# Mutating a minibinder against a Streptomyces membrane protein

Target, a Streptomyces membrane protein or possibly one domain of it: MMLVGEVTAAVTAERDRGPKLRGYAAAGIPFHLLIDRERNQAVLHSLPAGERYTRKVEVDISQPLSLPEPLGFDLDTSEF

Starting binder, 66 residues: NLYNIEAMLILIDLKKRKAKVIFRLKNGIKEKRYPDIKPKTEEEAFAFGEEIAKEYGEEVAFIFIN

The two are predicted to dock like this:
Amino acid sequence: MMLVGEVTAAVTAERDRGPKLRGYAAAGIPFHLLIDRERNQAVLHSLPAGERYTRKVEVDISQPLSLPEPLGFDLDTSEF
Amino acid sequence: NLYNIEAMLILIDLKKRKAKVIFRLKNGIKEKRYPDIKPKTEEEAFAFGEEIAKEYGEEVAFIFIN
């Protein structure tokens, strides 16, 4: 099973939020976790359909991020 | 599976050169750190993640490389 993701730097952030995300959704990768250091957020995208993910959960970094089934636990985001 | 693992998240941090696994068990969450595993490249990180997935069950493994 695949969960892909990345941690942004300011120079690459638009790529990570846009074209790269669309590419993963088009490939049917079920989860995409973005650690957006510029916005101080952890963002989980899921339920891909075409070139978009249809579900998004986001929290401020340091807050727990609830991972959907089958993981089904809260991820500590403070260590990213 | 033999370990009662429902799912696991294999977290590999190339920037800090660290690795850990978070297991979802039937009765809770367990964390296992690998202090001797300090990957330098994506290839090394993925190889370690695959090794853990094979040990505990590929069907329940999710690999995140930072």

The site is largely hydrophobic. On the binder's fourth strand, F62 lies against target M1, L3, F31, P70 and L71, and F64 against target L3, G5, L33 and F80. The binder's terminal N66 touches target V7. Across the sheet, binder A7 meets target P70 and L71, while binder L9, I22 and I29 gather around target F73. Binder R24 forms a salt bridge with target E69, and binder K20 and R33 do so with target E79.

All structures and binding outcomes here come from computation, and none has been measured. Each step mutates the binder and is compared with the baseline, the best design so far.

## Step 1: A7L + F64E

Predicted affinity decreases sharply with A7L + F64E. The variant has no reliable pose, so only the old contacts offer clues. Glutamate would put a charge where F64 meets target L3, L33 and F80, and leucine may crowd target P70 and L71. Either could be responsible, and neither is kept.

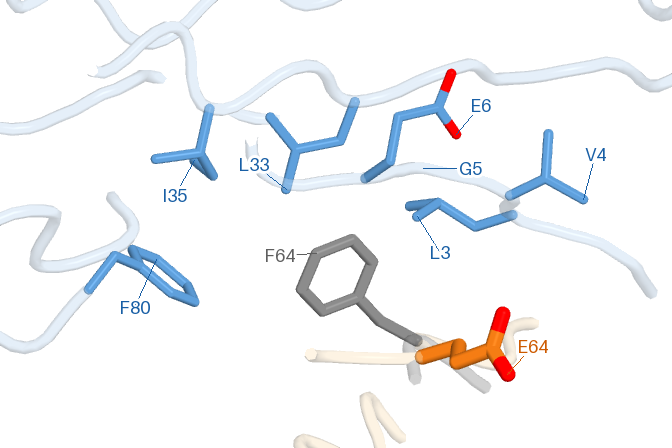
F64E laid onto the earlier pose near target L3, G5, L33 and F80, with the old side chain gray, the new one orange and target residues blue. Dashes in these pictures mark polar contacts in a single prediction; the description keeps to bonds found in a majority of the models.

## Step 2: R24S + R33V

R24S + R33V leaves predicted affinity about the same, and the baseline stays. The salt bridges from these positions to target E69 and E79 disappear, and V33 finds no lasting partner. S24 still hydrogen-bonds to the backbone of target L71 and rests against target L71 and F73. The two bridges appear dispensable, unless the new packing offsets their loss.

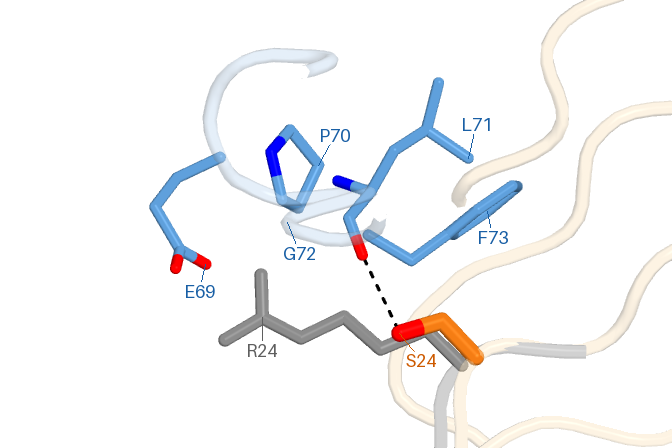
R24S beside target E69, P70, L71 and F73.

## Step 3: A7L + K20M

A7L + K20M is predicted to weaken binding greatly and is discarded. No dependable pose emerges. Methionine cannot keep binder K20's salt bridge with target E79. A7L recurs from step 1, which suggests limited room beside target P70 and L71, although it has not been tested alone.

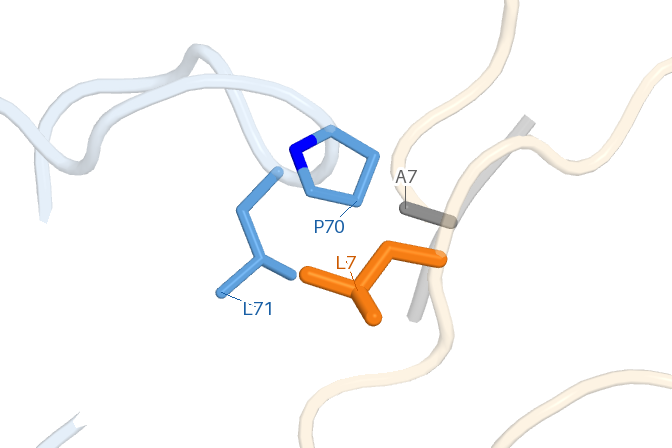
A7L laid onto the earlier pose, next to target P70 and L71.

## Step 4: F62M + N66R

The pair F62M + N66R is expected to hurt badly, so the starting design remains the baseline. The binder can no longer be placed with confidence. A flexible methionine may fill the space among target M1, L3, F31, P70 and L71 less well than a flat ring, while arginine adds bulk and charge near target V7.

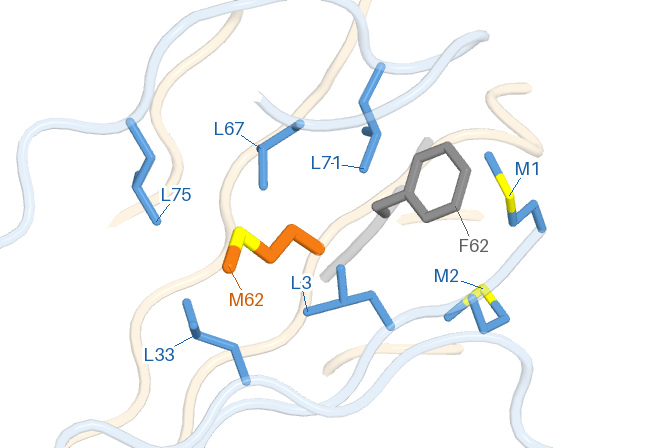
F62M among target M1, L3, L33 and L71.

## Step 5: R24K + F62Y

With R24K + F62Y, predicted affinity increases, and both mutations enter the baseline. K24 gives up the salt bridge with target E69, keeps the hydrogen bond to the target L71 backbone and lies along target L71 and F73.

The pose shifts. Y62 leaves target M1 and L3, adds target P30 and retains F31, P70 and L71. Binder F64 trades target L3 for I35. Tyrosine preserves the aromatic ring, and its polar tip may favor this new position, but the gain cannot be assigned to either mutation alone.

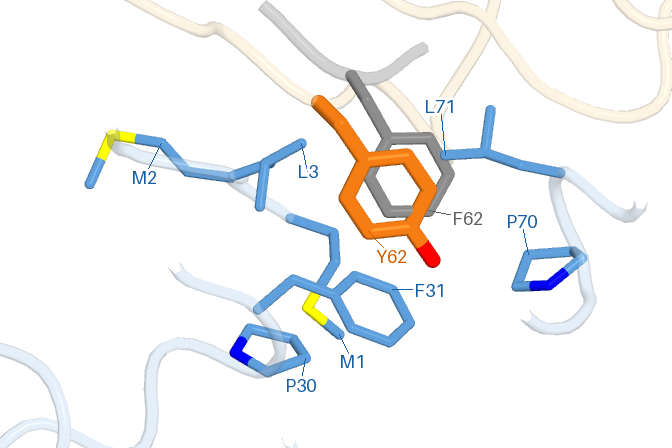
F62Y with target M1, L3, P30, F31, P70 and L71.

## Step 6: E58M + E59K

E58M + E59K is predicted to strengthen binding and is carried forward. Neither loop glutamate has a steady target contact, nor does M58, but K59 reaches target M2 and P70, plausibly through the hydrocarbon part of its side chain.

The binder moves again. Its helix now engages, with E42 forming a salt bridge to target K20 and a hydrogen bond to target Y24, and F46 touching target M1. Binder K20 and R33 let go of target E79. In this pose, binder V60, Y62, F64 and N66 pair backbone to backbone with target M2, L3, G5 and V7, as neighboring strands do in a sheet. The benefit may owe more to this arrangement than to any single contact.

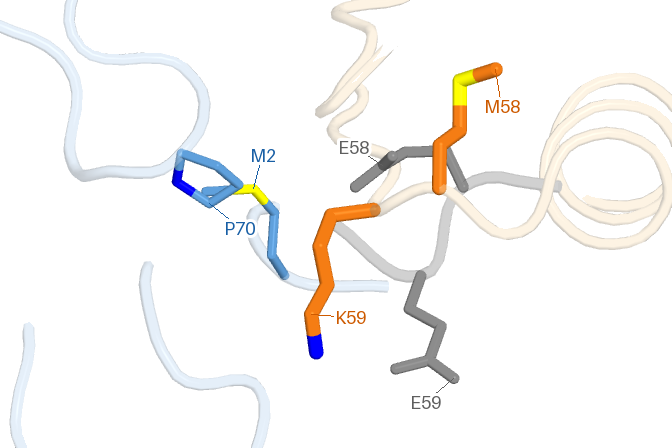
E58M + E59K near target M2 and P70, with the old binder laid onto the new pose.

## Step 7: Y62F + I63D

Y62F + I63D brings a large decrease in predicted affinity and is dropped. Binder I63 sits against target G5 and L33, whereas D63 forms salt bridges with target R17 and K20 in a shifted pose. Position 62 loses its backbone pairing with target L3 and G5. A charge probably suits the hydrophobic spot poorly, and the new bridges do not appear to make up for the lost pairing.

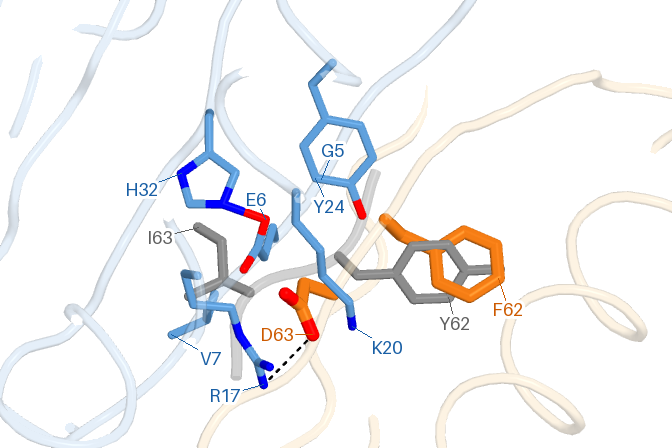
Y62F + I63D near target G5, E6, R17, K20 and Y24, with the old binder laid onto the new pose.

## Step 8: E6Y + F46I

E6Y + F46I is expected to hurt, and the baseline holds. Binder position 6 only grazes target P70 with either residue. F46 covers target M1 and V4, but I46 reaches only M1. The pose shifts, and binder K59 loses target M2 and P70. Reduced coverage by the helix is a plausible cause.

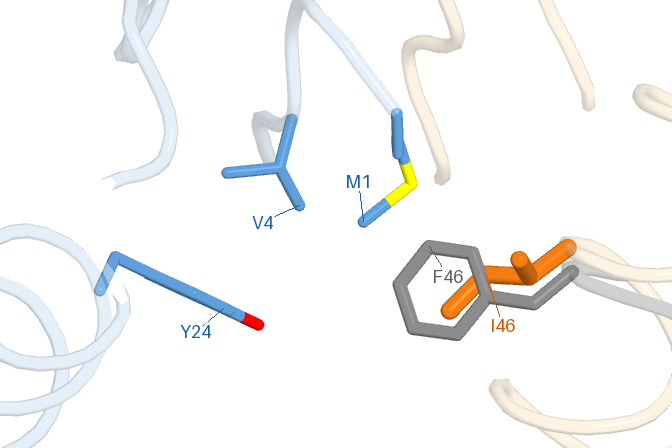
F46I with target M1, V4 and Y24.

## Step 9: A7W + K24V

Binding is predicted to weaken greatly with A7W + K24V, so neither is kept. W7 contacts target L71 and F73 instead of P70 and L71. V24 touches target F73 but cannot make lysine's hydrogen bond to the target L71 backbone. Tryptophan supplies such a bond itself, yet binder I22 loses target F73, suggesting that the large ring disturbs the surrounding fit.

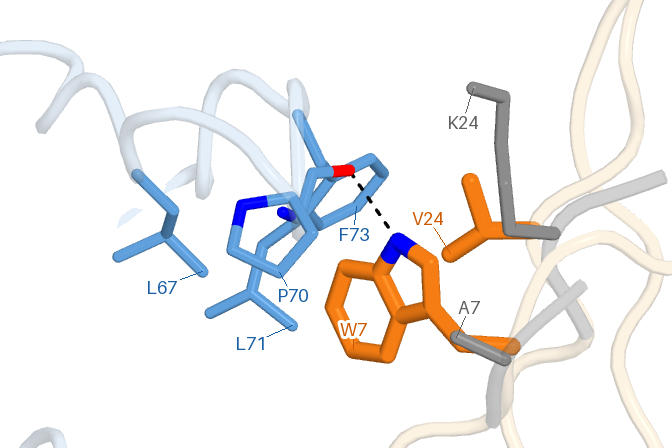
A7W + K24V beside target P70, L71 and F73.

## Step 10: L9N + I22V

Predicted affinity decreases steeply for L9N + I22V, which is set aside. Both original side chains rest on target F73, and the variant yields no trustworthy pose. Making one polar and shortening the other probably strips hydrophobic cover from that ring.

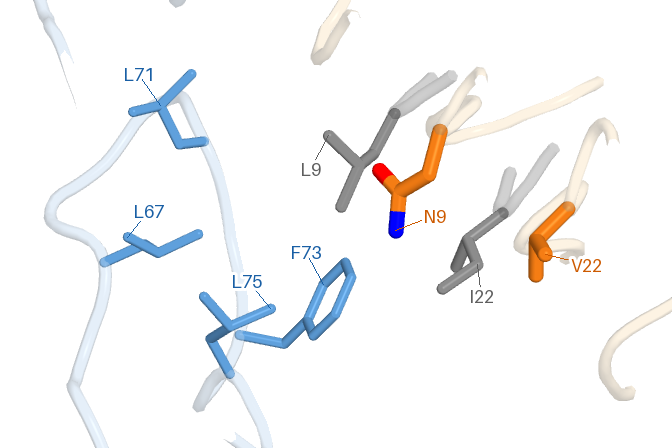
L9N + I22V near target L67, L71, F73 and L75.

## Step 11: F64R + N66D

F64R + N66D is expected to hurt severely and is not adopted. In the baseline, F64 pairs with the backbone of target G5 and V7, while N66 hydrogen-bonds to target E6, V7, R15 and R37. After a shift in pose, R64 lies against target L33 and I35, and D66 has only a salt bridge with target R37. As in step 7, a new charge pair seems a poor exchange for strand pairing.

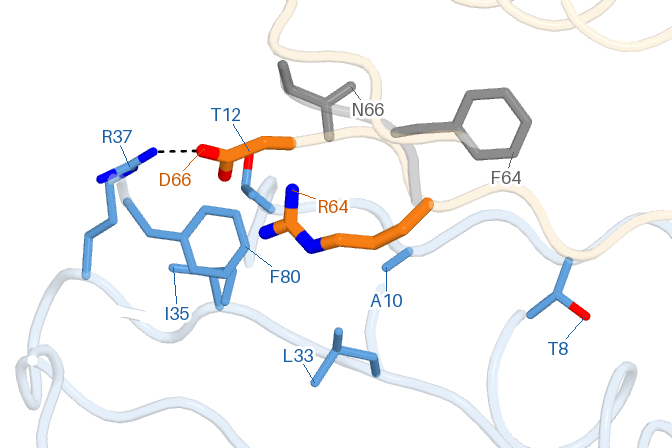
F64R + N66D with target L33, I35, R37 and F80.

## Step 12: V60E + Y62F

For V60E + Y62F, predicted affinity decreases by a wide margin, leaving the baseline in place. E60 hydrogen-bonds to the backbone of target M1, replacing V60's pairing with target M2. F62 nestles against target L3, P70 and L71, and binder I63 takes over the backbone pairing with target L3. The strand appears to slip into a less favorable alignment. Both returns to F62 include a new acidic residue, so the value of the tyrosine hydroxyl remains unresolved.

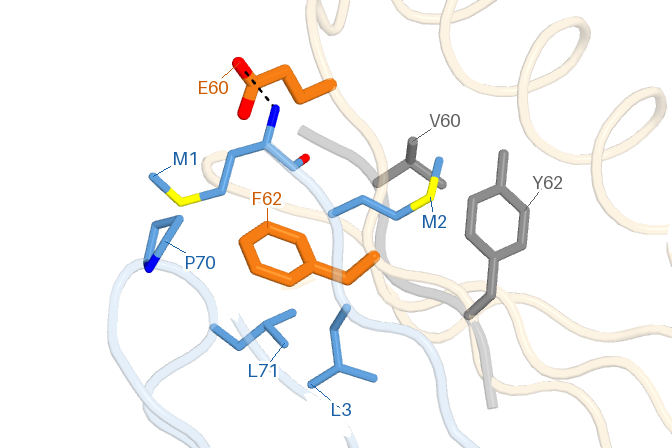
V60E + Y62F near target M1, M2, L3, P70 and L71, with the old binder laid onto the new pose.

## Step 13: I52L + V60P

I52L + V60P is expected to help, and the pair joins the baseline. P60 keeps the backbone hydrogen bond with target M2 and adds contact with target M1. Proline has no backbone NH, but its carbonyl can still accept a hydrogen bond, and its ring may steady the loop leading into the fourth strand.

Helix position 52 has no steady target contact before or after, so contacts cannot explain any part it plays. The gain comes even though binder K59 loses target M2 and P70 and binder E42 loses target Y24, suggesting that those contacts are optional.

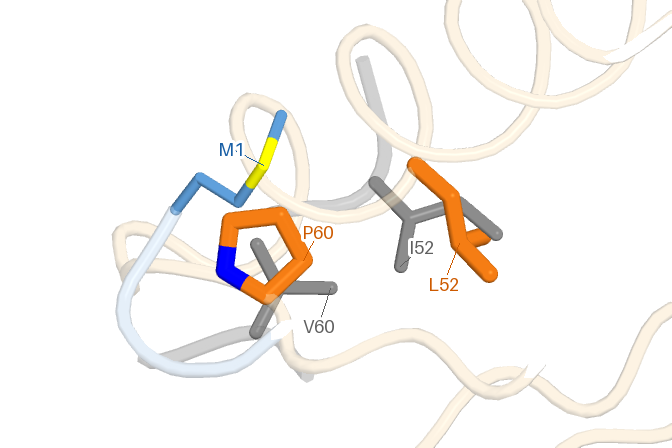
I52L + V60P shown with target M1.

## Step 14: E6F + F64L

E6F + F64L is predicted to weaken binding substantially and is rejected. Binder position 6 again only brushes target P70. L64 retains the backbone pairing with target G5 and V7 but loses the ring's contact with target V4. Elsewhere, binder A7 loses target P70 and binder I29 loses target F73. Pairing alone may be insufficient at position 64, though an indirect effect of E6F is also possible.

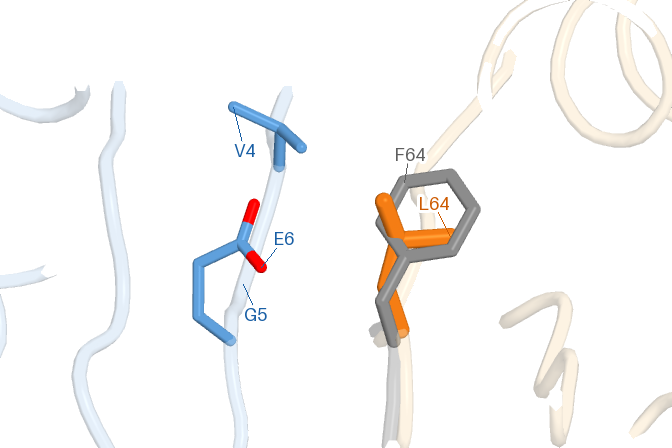
F64L alongside target V4, G5 and E6.

## Step 15: L9V + L11Y

A large decrease in predicted affinity follows L9V + L11Y, and the baseline is unchanged. The two leucines contact target F73 and F80, respectively, and the variant has no credible pose. Valine may be too short for the first spot, and tyrosine too large or polar for the second.

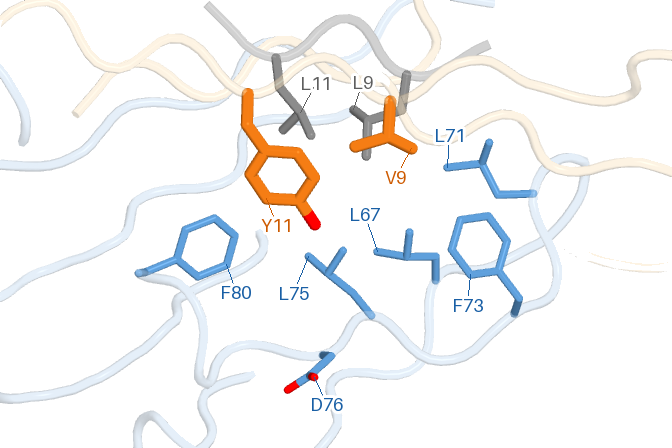
L9V + L11Y near target F73, L75, D76 and F80.

## Step 16: L9Y + P60F

L9Y + P60F is expected to hurt greatly and is not carried forward. With the binder's placement uncertain, any explanation is tentative. Tyrosine may overfill the space beside target F73, while phenylalanine removes proline's constraint and adds bulk next to target M1.

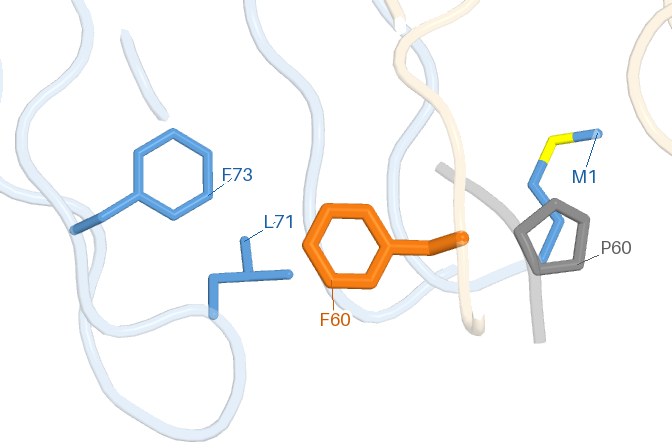
P60F with target M1, L71 and F73.

## Step 17: A7I + E50I

Predicted affinity decreases sharply with A7I + E50I, so the baseline stands. I7 touches target P70 but loses L71, and position 50 gives up a marginal contact with target M1. As the pose shifts, binder L11 leaves target F80, and binder K20 and R33 regain their bridges to target E79. Extra bulk at position 7 may push the sheet back toward an earlier arrangement.

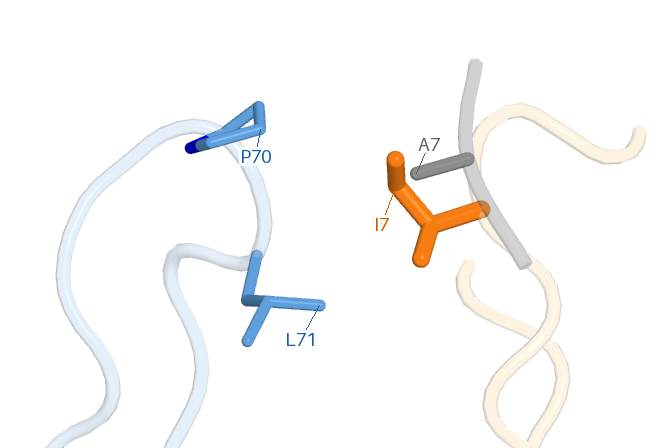
A7I next to target P70 and L71.

## The resulting design

The best design is the one from step 13, carrying R24K + I52L + E58M + E59K + V60P + F62Y. Its predicted affinity is far higher than that of the starting binder, and its interface is modelled with confidence.

Final sequence: NLYNIEAMLILIDLKKRKAKVIFKLKNGIKEKRYPDIKPKTEEEAFAFGEELAKEYGMKPAYIFIN

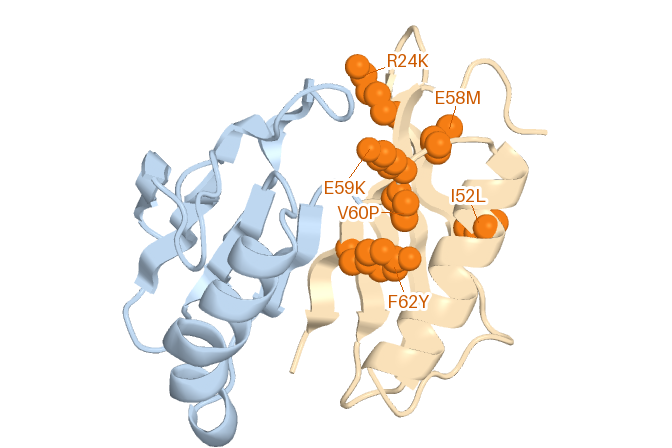
The whole final complex, with the target pale blue, the binder pale orange and side chains that differ from the start as orange spheres.

## What this target wants from a binder

The predictions favor a strand paired with the target backbone from M2 to V7, supported by closely fitting hydrophobic side chains. Every mutation comes with a partner, so preferences at single positions are inferences.

Binder P60, Y62, F64 and N66 carry the pairing. The favored pattern is proline at the entry, aromatic rings at 62 and 64 against target M1 and V4, and a neutral, hydrogen-bonding residue at 66 near target V7 and R15. Between them, nonpolar binder A61, I63 and I65 cover target L3, L33, V7 and F80.

Across the sheet, the predictions favor a small alanine at binder position 7 against target P70 and L71, with binder K24 also reaching L71. Aliphatic binder L9, I22 and I29 surround target F73, and binder L11 meets target F80. The helix contributes an aromatic F46 on target M1 and an acidic E42 opposite target K20, although E42 also lies near the like charge of target E6.

The changes to avoid are enlarging binder position 7, altering the size or polarity of L9, removing the rings at 46, 62 or 64, and placing charges at 60, 63, 64 or 66. Salt bridges to target E69 and E79 appear expendable, and designs that gain salt bridges while losing the strand pairing are predicted to bind much more weakly.